Designing an antibody against D-alanyl carrier protein

How do you bind a surface where oily side chains sit beside charged ones? Burying hydrocarbon is favorable, but taking water away from a charge has a cost. That is the problem facing an antibody Fv against the D-alanyl carrier protein of Bacillales. All structures and binding outcomes here are computed, not measured.

The target sequence: MEFNEKVLDLLAEVTETEEVKDDLNLNLFDEGLLDSMGTVQLLMEVESTLDITVPVSEFDRETWATPAMIIERLKEFE

The starting design: VH: QVQLQESGPGLVKPSQTLSLTCSFSGFSLNTYGIAIGWIRQPSGKGLEWLAHIDGEDETDYNPSLKSRLTISKDTSKNQVSLKITSVTAADTAVYFCARELNLFKILASWGQGTLVTVSS VL: DIQMTQSTSSLSASVGDRVTITCRASQSIDKDLNWYQQKPGKAVKLLIYWATILQSGVPSRFSGSGSGTDYTLTISSLQQEDFATYFCQQGYSLPWTFGQGTKLEIK

Folding the sequences together gives this model.
Amino acid sequence: MEFNEKVLDLLAEVTETEEVKDDLNLNLFDEGLLDSMGTVQLLMEVESTLDITVPVSEFDRETWATPAMIIERLKEFE
Amino acid sequence: QVQLQESGPGLVKPSQTLSLTCSFSGFSLNTYGIAIGWIRQPSGKGLEWLAHIDGEDETDYNPSLKSRLTISKDTSKNQVSLKITSVTAADTAVYFCARELNLFKILASWGQGTLVTVSS
Amino acid sequence: DIQMTQSTSSLSASVGDRVTITCRASQSIDKDLNWYQQKPGKAVKLLIYWATILQSGVPSRFSGSGSGTDYTLTISSLQQEDFATYFCQQGYSLPWTFGQGTKLEIK
């Protein structure tokens, strides 16, 4: 099962749209698809589903803004 | 739904200890990236952040007040308490608690505040 | 501590006006800048975080801009419910610090 596919499924669930699977460069915060509580939900589901814990200090707006970026950042903590 | 409510003594005499309680509902302090913070506002003045505590008992205090502040939690009651020792008239303020989202460094949800007056 | 300055303490405006409120940090804060609205007797409301991101449920007439040390909150067409005090807050380093506030009043 593809790691990227699992992350995109979680993103689609949290953002309530499949658009995140079609445009991996979509800025999720600027487009209003991911808000502050949705981000917390995403990272909690990533921990429970993928067994990845993201340190709070590693999160930032510049490198966690798109589906592609989120996939790459999560691989660093895999 | 997220709710926070402050409670406090209303009136405190100088040199006494001020005790405040934040009661909250609609979230758990053990949730990833969540803390409870305290902020105060003297009448007609700006906001001053005081302290916060998260679900792992990690605390930070405003350095200007650190020696007088103690923050603690009771997870079983969904409560966070703040104590300020040796109060003076300068501690007269409205005291707010707020839900912090530490991933974003924001005070996302606030209580309505409780007035504390320090007067002899 | 990072000092946050709102050079205007009070601003008068009419419904329908475009209003701009400014905030300056004593050092670069890399867009870790948040805006809050305060009304008497009500809980303080987060409007904007990370300088430009609108909090869920906040009307689109609110927007934020800026970088480095200089940040701006804009209300594009002022409504009756927007008369309040507005605070900026930096999230770059502890302790979190706030501007002194800008009170927006009916002209």

Numbering is sequential along each chain. Antibody residues are marked VH or VL, and unmarked residues belong to the target.

With serine in place of VH Tyr32, serine in place of VL Asp30 and aspartate in place of VL Lys31, is binding tighter or looser than at the start? Far looser, by prediction. The tyrosine lies against Leu43, Val54 and Val56 and hydrogen-bonds to the Val54 backbone, while the VL pair hardly reaches the target. The mutant cannot be placed reliably, so the cause is unclear.

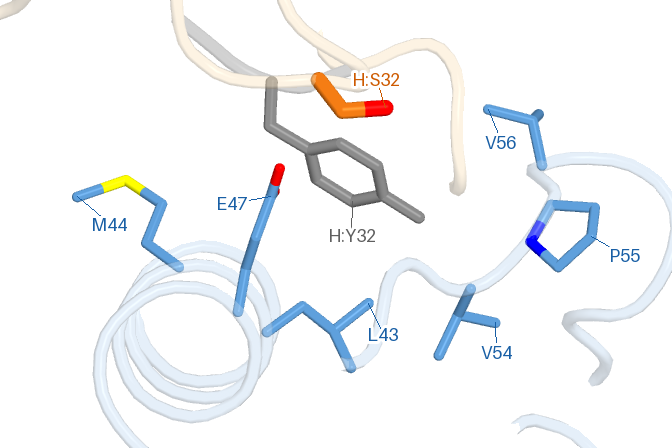
Serine in place of VH Tyr32 near Leu43, Val54 and Val56, with the old side chain gray, the new one orange and target residues blue. Here and below, any dashes link polar atoms that lie close in one sampled model; the text follows the consensus of the predictions, so the two can differ.

True or false: leucine in place of VH Gly33 changes binding very little? False; predicted binding improves greatly. Glycine only grazes Val56, whereas leucine reaches Val40 and Leu43 on a target helix, probably burying oily surface that glycine leaves uncovered. Nearby contacts shift too, with VH Ile34 meeting Val40. This becomes the best design so far.

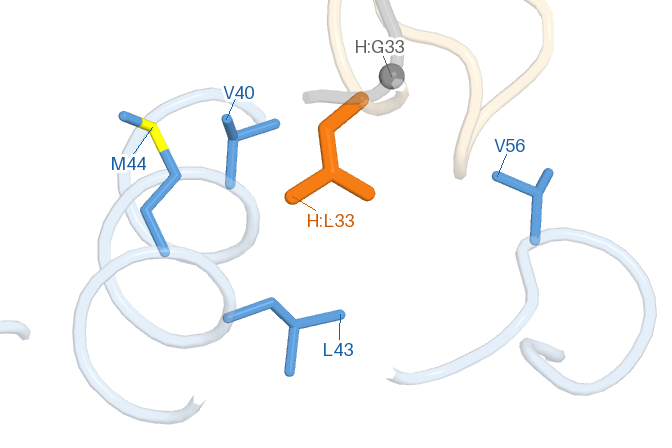
Leucine in place of VH Gly33, with Val40 and Leu43.

Does threonine in place of VL Tyr49 compromise binding relative to this design? Yes, severely in the model. This framework tyrosine rests on Ser36 and hydrogen-bonds to its backbone. Threonine seems too short to do either, and hydrogen bonds from neighboring residues to Arg61 also disappear.

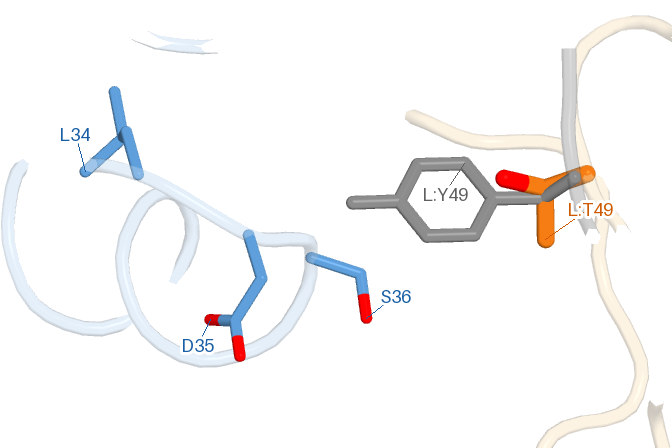
Threonine in place of VL Tyr49, near Asp35 and Ser36.

Does aspartate in place of VL Thr52 make a better binder? Yes, it is predicted to. In CDR-L2, a hydrogen bond to Arg61 becomes a salt bridge, and pairing opposite charges plausibly explains the gain. The aspartate is carried forward alongside VH Leu33.

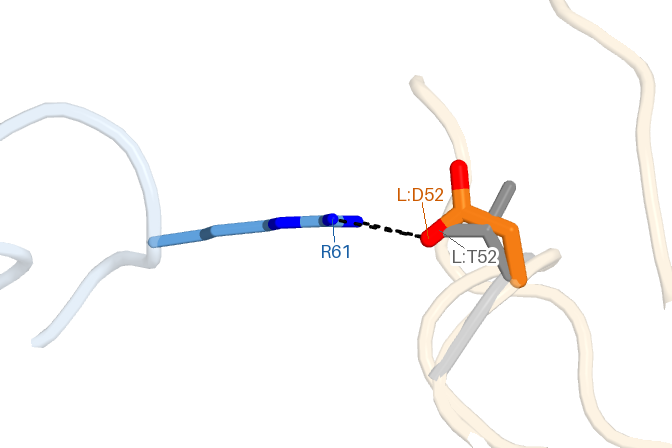
Aspartate in place of VL Thr52, beside Arg61.

Is the mutant with lysine in place of VH Asn102 tighter or looser than the best design so far? Neither; predicted affinity is about the same. Both CDR-H3 side chains lean on Val56, which offers a positive charge no partner. The asparagine stays.

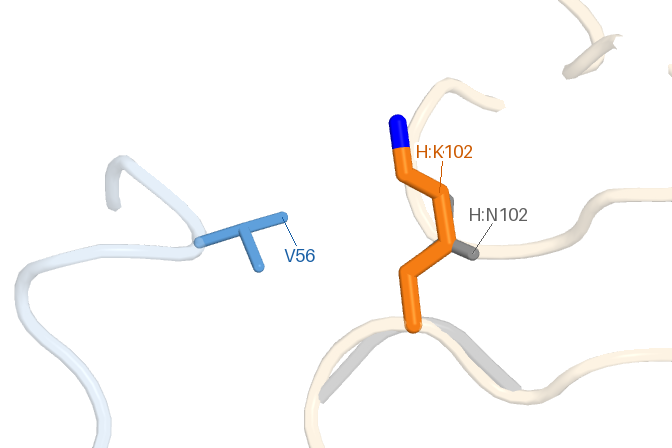
Lysine in place of VH Asn102, beside Val56.

True or false: binding changes little with arginine in place of VH Leu101, aspartate in place of VH Phe104 and asparagine in place of VL Tyr49? False; predicted binding deteriorates sharply. The leucine covers Ser36 and Met37, the phenylalanine touches Phe29, Ser36, Thr39 and Phe59, and the tyrosine holds the Ser36 backbone. Charges probably suit this largely nonpolar patch poorly, but there is no trustworthy mutant structure to check.

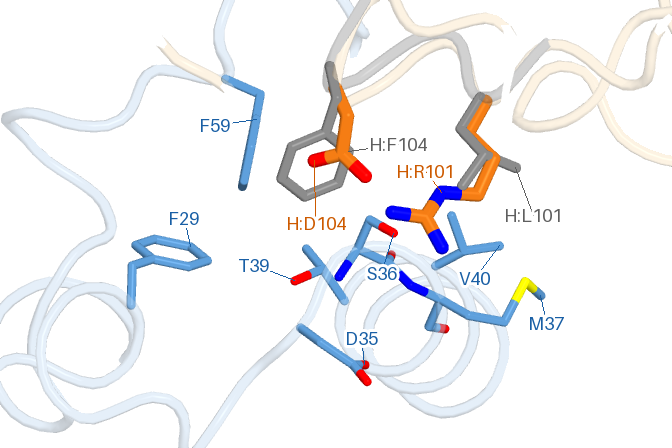
Aspartate in place of VH Phe104 and arginine in place of VH Leu101, overlaid on the earlier pose near Ser36, Met37 and Phe59.

Do tryptophan in place of VH Arg99, histidine in place of VH Leu101 and valine in place of VL Trp50 compromise binding? Yes, the computed loss is large. The new tryptophan meets Met37 and the histidine bonds to the Ser36 backbone, but valine gives up Phe29, Phe59 and a backbone hydrogen bond to Arg61. Lost aromatic packing may outweigh the gains, though none of these mutations is tested alone.

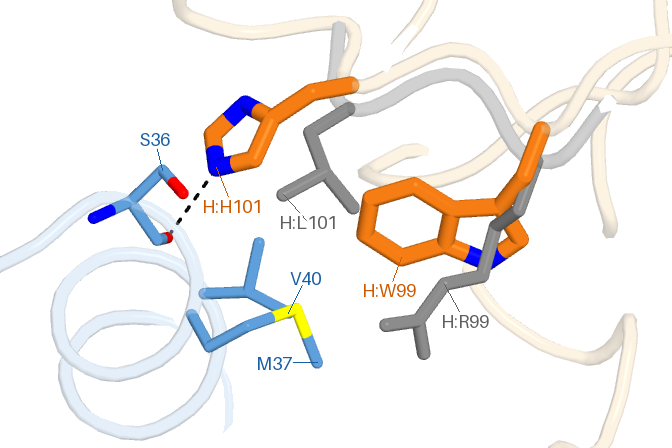
Histidine in place of VH Leu101 and tryptophan in place of VH Arg99, with Ser36, Met37 and Val40.

Does lysine in place of VL Ile53 make a better binder? No, a worse one by prediction. Lysine keeps contact with Phe29 and forms a salt bridge to the target's Asp30. However, Arg61 trades its bonds with VL Trp50 and VL Asp52 for partners in CDR-L1, apparently a poor exchange.

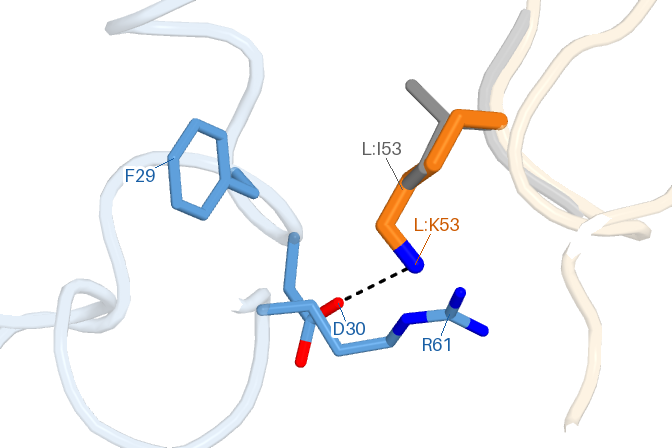
Lysine in place of VL Ile53, with the target's Phe29, Asp30 and Arg61.

Is binding tighter or looser with serine in place of VH Tyr32, threonine in place of VH Ile106 and lysine in place of VL Ile53? Much looser, the model says. The lysine again pairs with the target's Asp30 while CDR-L2 loses its bonds to Arg61. Serine gives up Thr53 and Val54, and threonine loses a faint touch on Ser36; either could add to the lysine's cost.

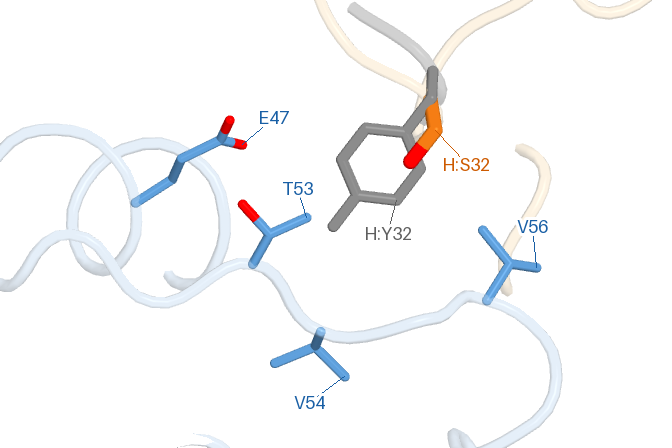
Serine in place of VH Tyr32, near Thr53, Val54 and Val56.

True or false: methionine in place of VH Asn102, with aspartate in place of both VH Ala108 and VL Lys31, changes binding very little? False; predicted binding improves, and all three join the best design so far. Methionine may be a better, oilier partner for Val56. VH Asp108 only brushes Met37 and VL Asp31 makes no lasting contact, while VH Arg99 settles against Met37 and VH Leu101 gains Val40. No single mutation can take the credit.

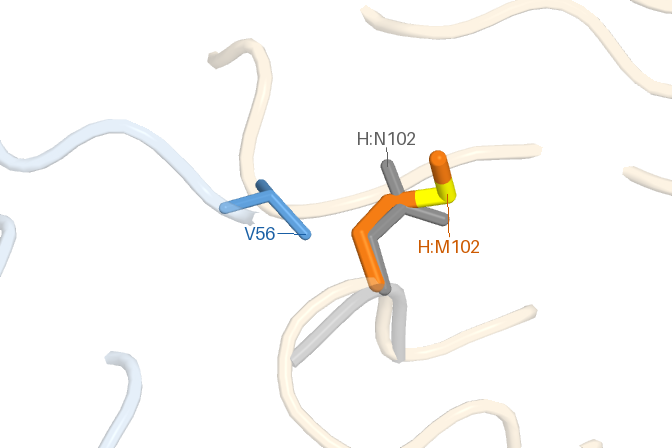
Methionine in place of VH Asn102, beside Val56.

Does methionine in place of VH Ile34 compromise binding? No, predicted affinity roughly matches the new best. The side chain swaps Val40 for Met37, and VH Leu101 also leaves Val40. The hydrophobic trade looks even, and isoleucine stays.

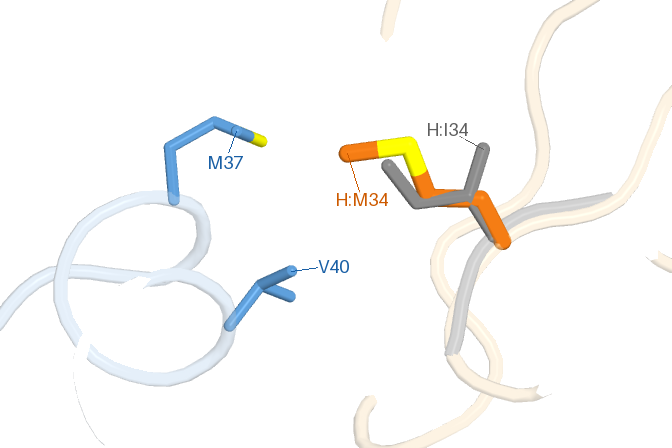
Methionine in place of VH Ile34, with Met37 and Val40.

Do phenylalanine in place of both VH Leu33 and VL Tyr49, plus valine in place of VL Ile53, make a better binder? No, the prediction is worse. VH Phe33 keeps Val40 and Leu43 and adds Val56, but VL Phe49 lacks the hydroxyl that bonds to Ser36, and valine scarcely reaches Arg61. The missing hydrogen bond is a plausible contributor.

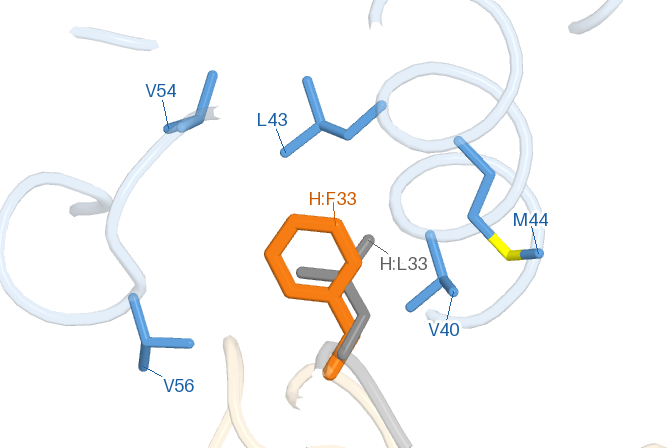
Phenylalanine in place of VH Leu33, with Val40, Leu43 and Val56.

Is the mutant with aspartate in place of VH Tyr32 tighter or looser? Neither; computed affinity barely moves, and tyrosine is retained. Aspartate gives up the ring's packing and its hydrogen bond to Val54, while VH Leu103 gains Val40 and VH Glu56 no longer sits near the like-charged Glu47. These shifts may compensate, so losing the ring need not explain the earlier serine mutants.

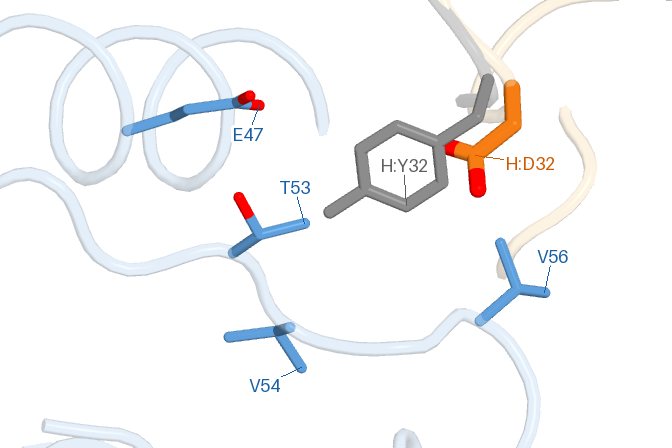
Aspartate in place of VH Tyr32, near Glu47, Thr53, Val54 and Val56.

True or false: binding hardly changes with valine in place of VH Ile34, tyrosine in place of VH Leu103 and methionine in place of VL Ile53? False; modelled binding falls steeply. Valine loses Val40, and tyrosine keeps Leu43 and Phe59 but loses Thr39 and Val56, although methionine adds Phe29. The larger, more polar ring may fit badly where leucine sits, but its effect is not isolated.

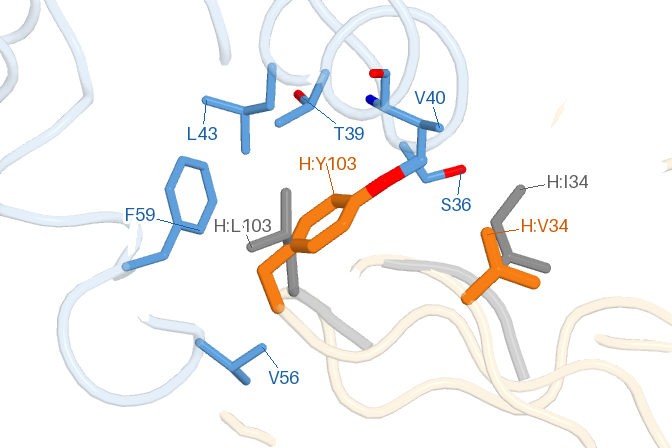
Tyrosine in place of VH Leu103 and valine in place of VH Ile34, with Val40, Leu43 and Phe59.

Does histidine in place of VH Arg99 compromise binding? No, the prediction is about level. Contact with Met37 fades, suggesting that it contributes little from this position. The arginine stays.

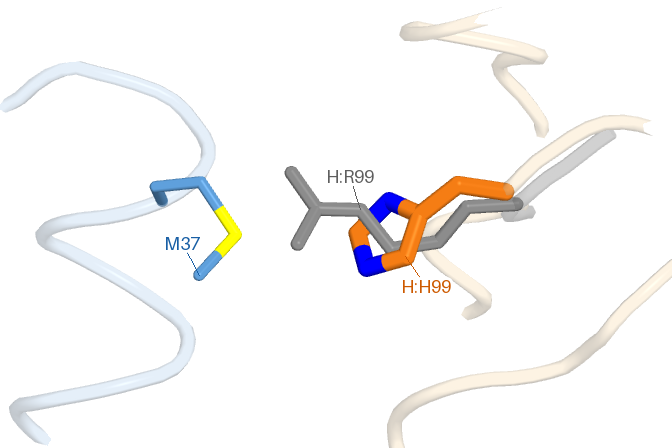
Histidine in place of VH Arg99, beside Met37.

Do methionine in place of both VH Thr31 and VH Ile34, plus lysine in place of VL Tyr49, make a better binder? No, a far worse one by prediction. The original residues touch Met44, Val40 and Ser36 respectively, and the mutant finds no dependable orientation. Since VH Met34 is tolerated alone, suspicion falls on losing the tyrosine, though VH Met31 may contribute.

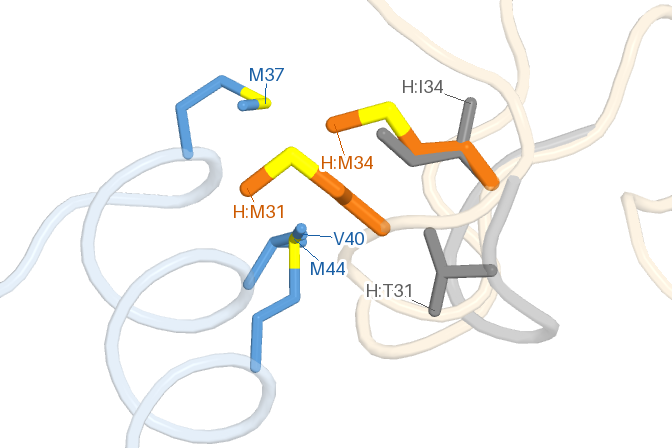
Methionine in place of VH Thr31 and VH Ile34, overlaid on the earlier pose near Met37, Val40 and Met44.

The best design overall carries VH Leu33, VH Met102, VH Asp108, VL Asp31 and VL Asp52, and is predicted to bind far better than the start.

Its sequence: VH: QVQLQESGPGLVKPSQTLSLTCSFSGFSLNTYLIAIGWIRQPSGKGLEWLAHIDGEDETDYNPSLKSRLTISKDTSKNQVSLKITSVTAADTAVYFCARELMLFKILDSWGQGTLVTVSS VL: DIQMTQSTSSLSASVGDRVTITCRASQSIDDDLNWYQQKPGKAVKLLIYWADILQSGVPSRFSGSGSGTDYTLTISSLQQEDFATYFCQQGYSLPWTFGQGTKLEIK

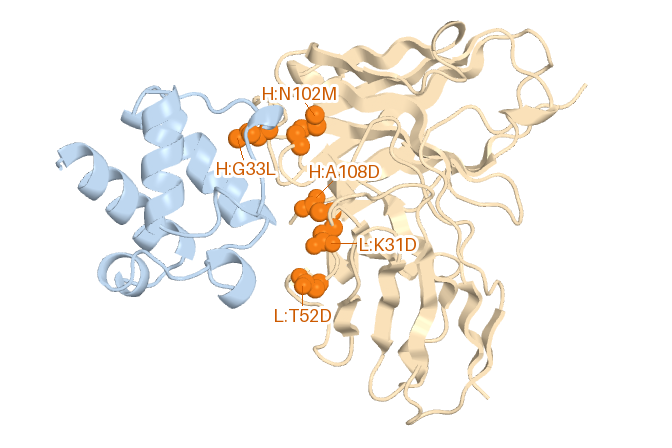
The final complex, with the target pale blue, the binder pale orange and side chains that differ from the start as orange spheres.

For this target, the predictions favor hydrophobic cover over Met37, Val40, Leu43, Val56 and Phe59. VH Leu33 has the clearest support. VH Leu101, VH Met102, VH Leu103 and VH Phe104 complete the patch, although the evidence for them comes from combined mutations. On the other chain, the predictions favor VL Tyr49 reaching the Ser36 backbone, VL Asp52 pairing with Arg61 and, less certainly, the large ring of VL Trp50 against Phe29 and Phe59.

VH positions 32, 34, 99 and 102 each tolerate at least one substitution. The predictions argue against replacing VL Tyr49, putting lysine at VL position 53 and, more tentatively, adding charge or polar bulk at VH positions 101, 103 and 104. A new salt bridge needs weighing against the bonds it displaces.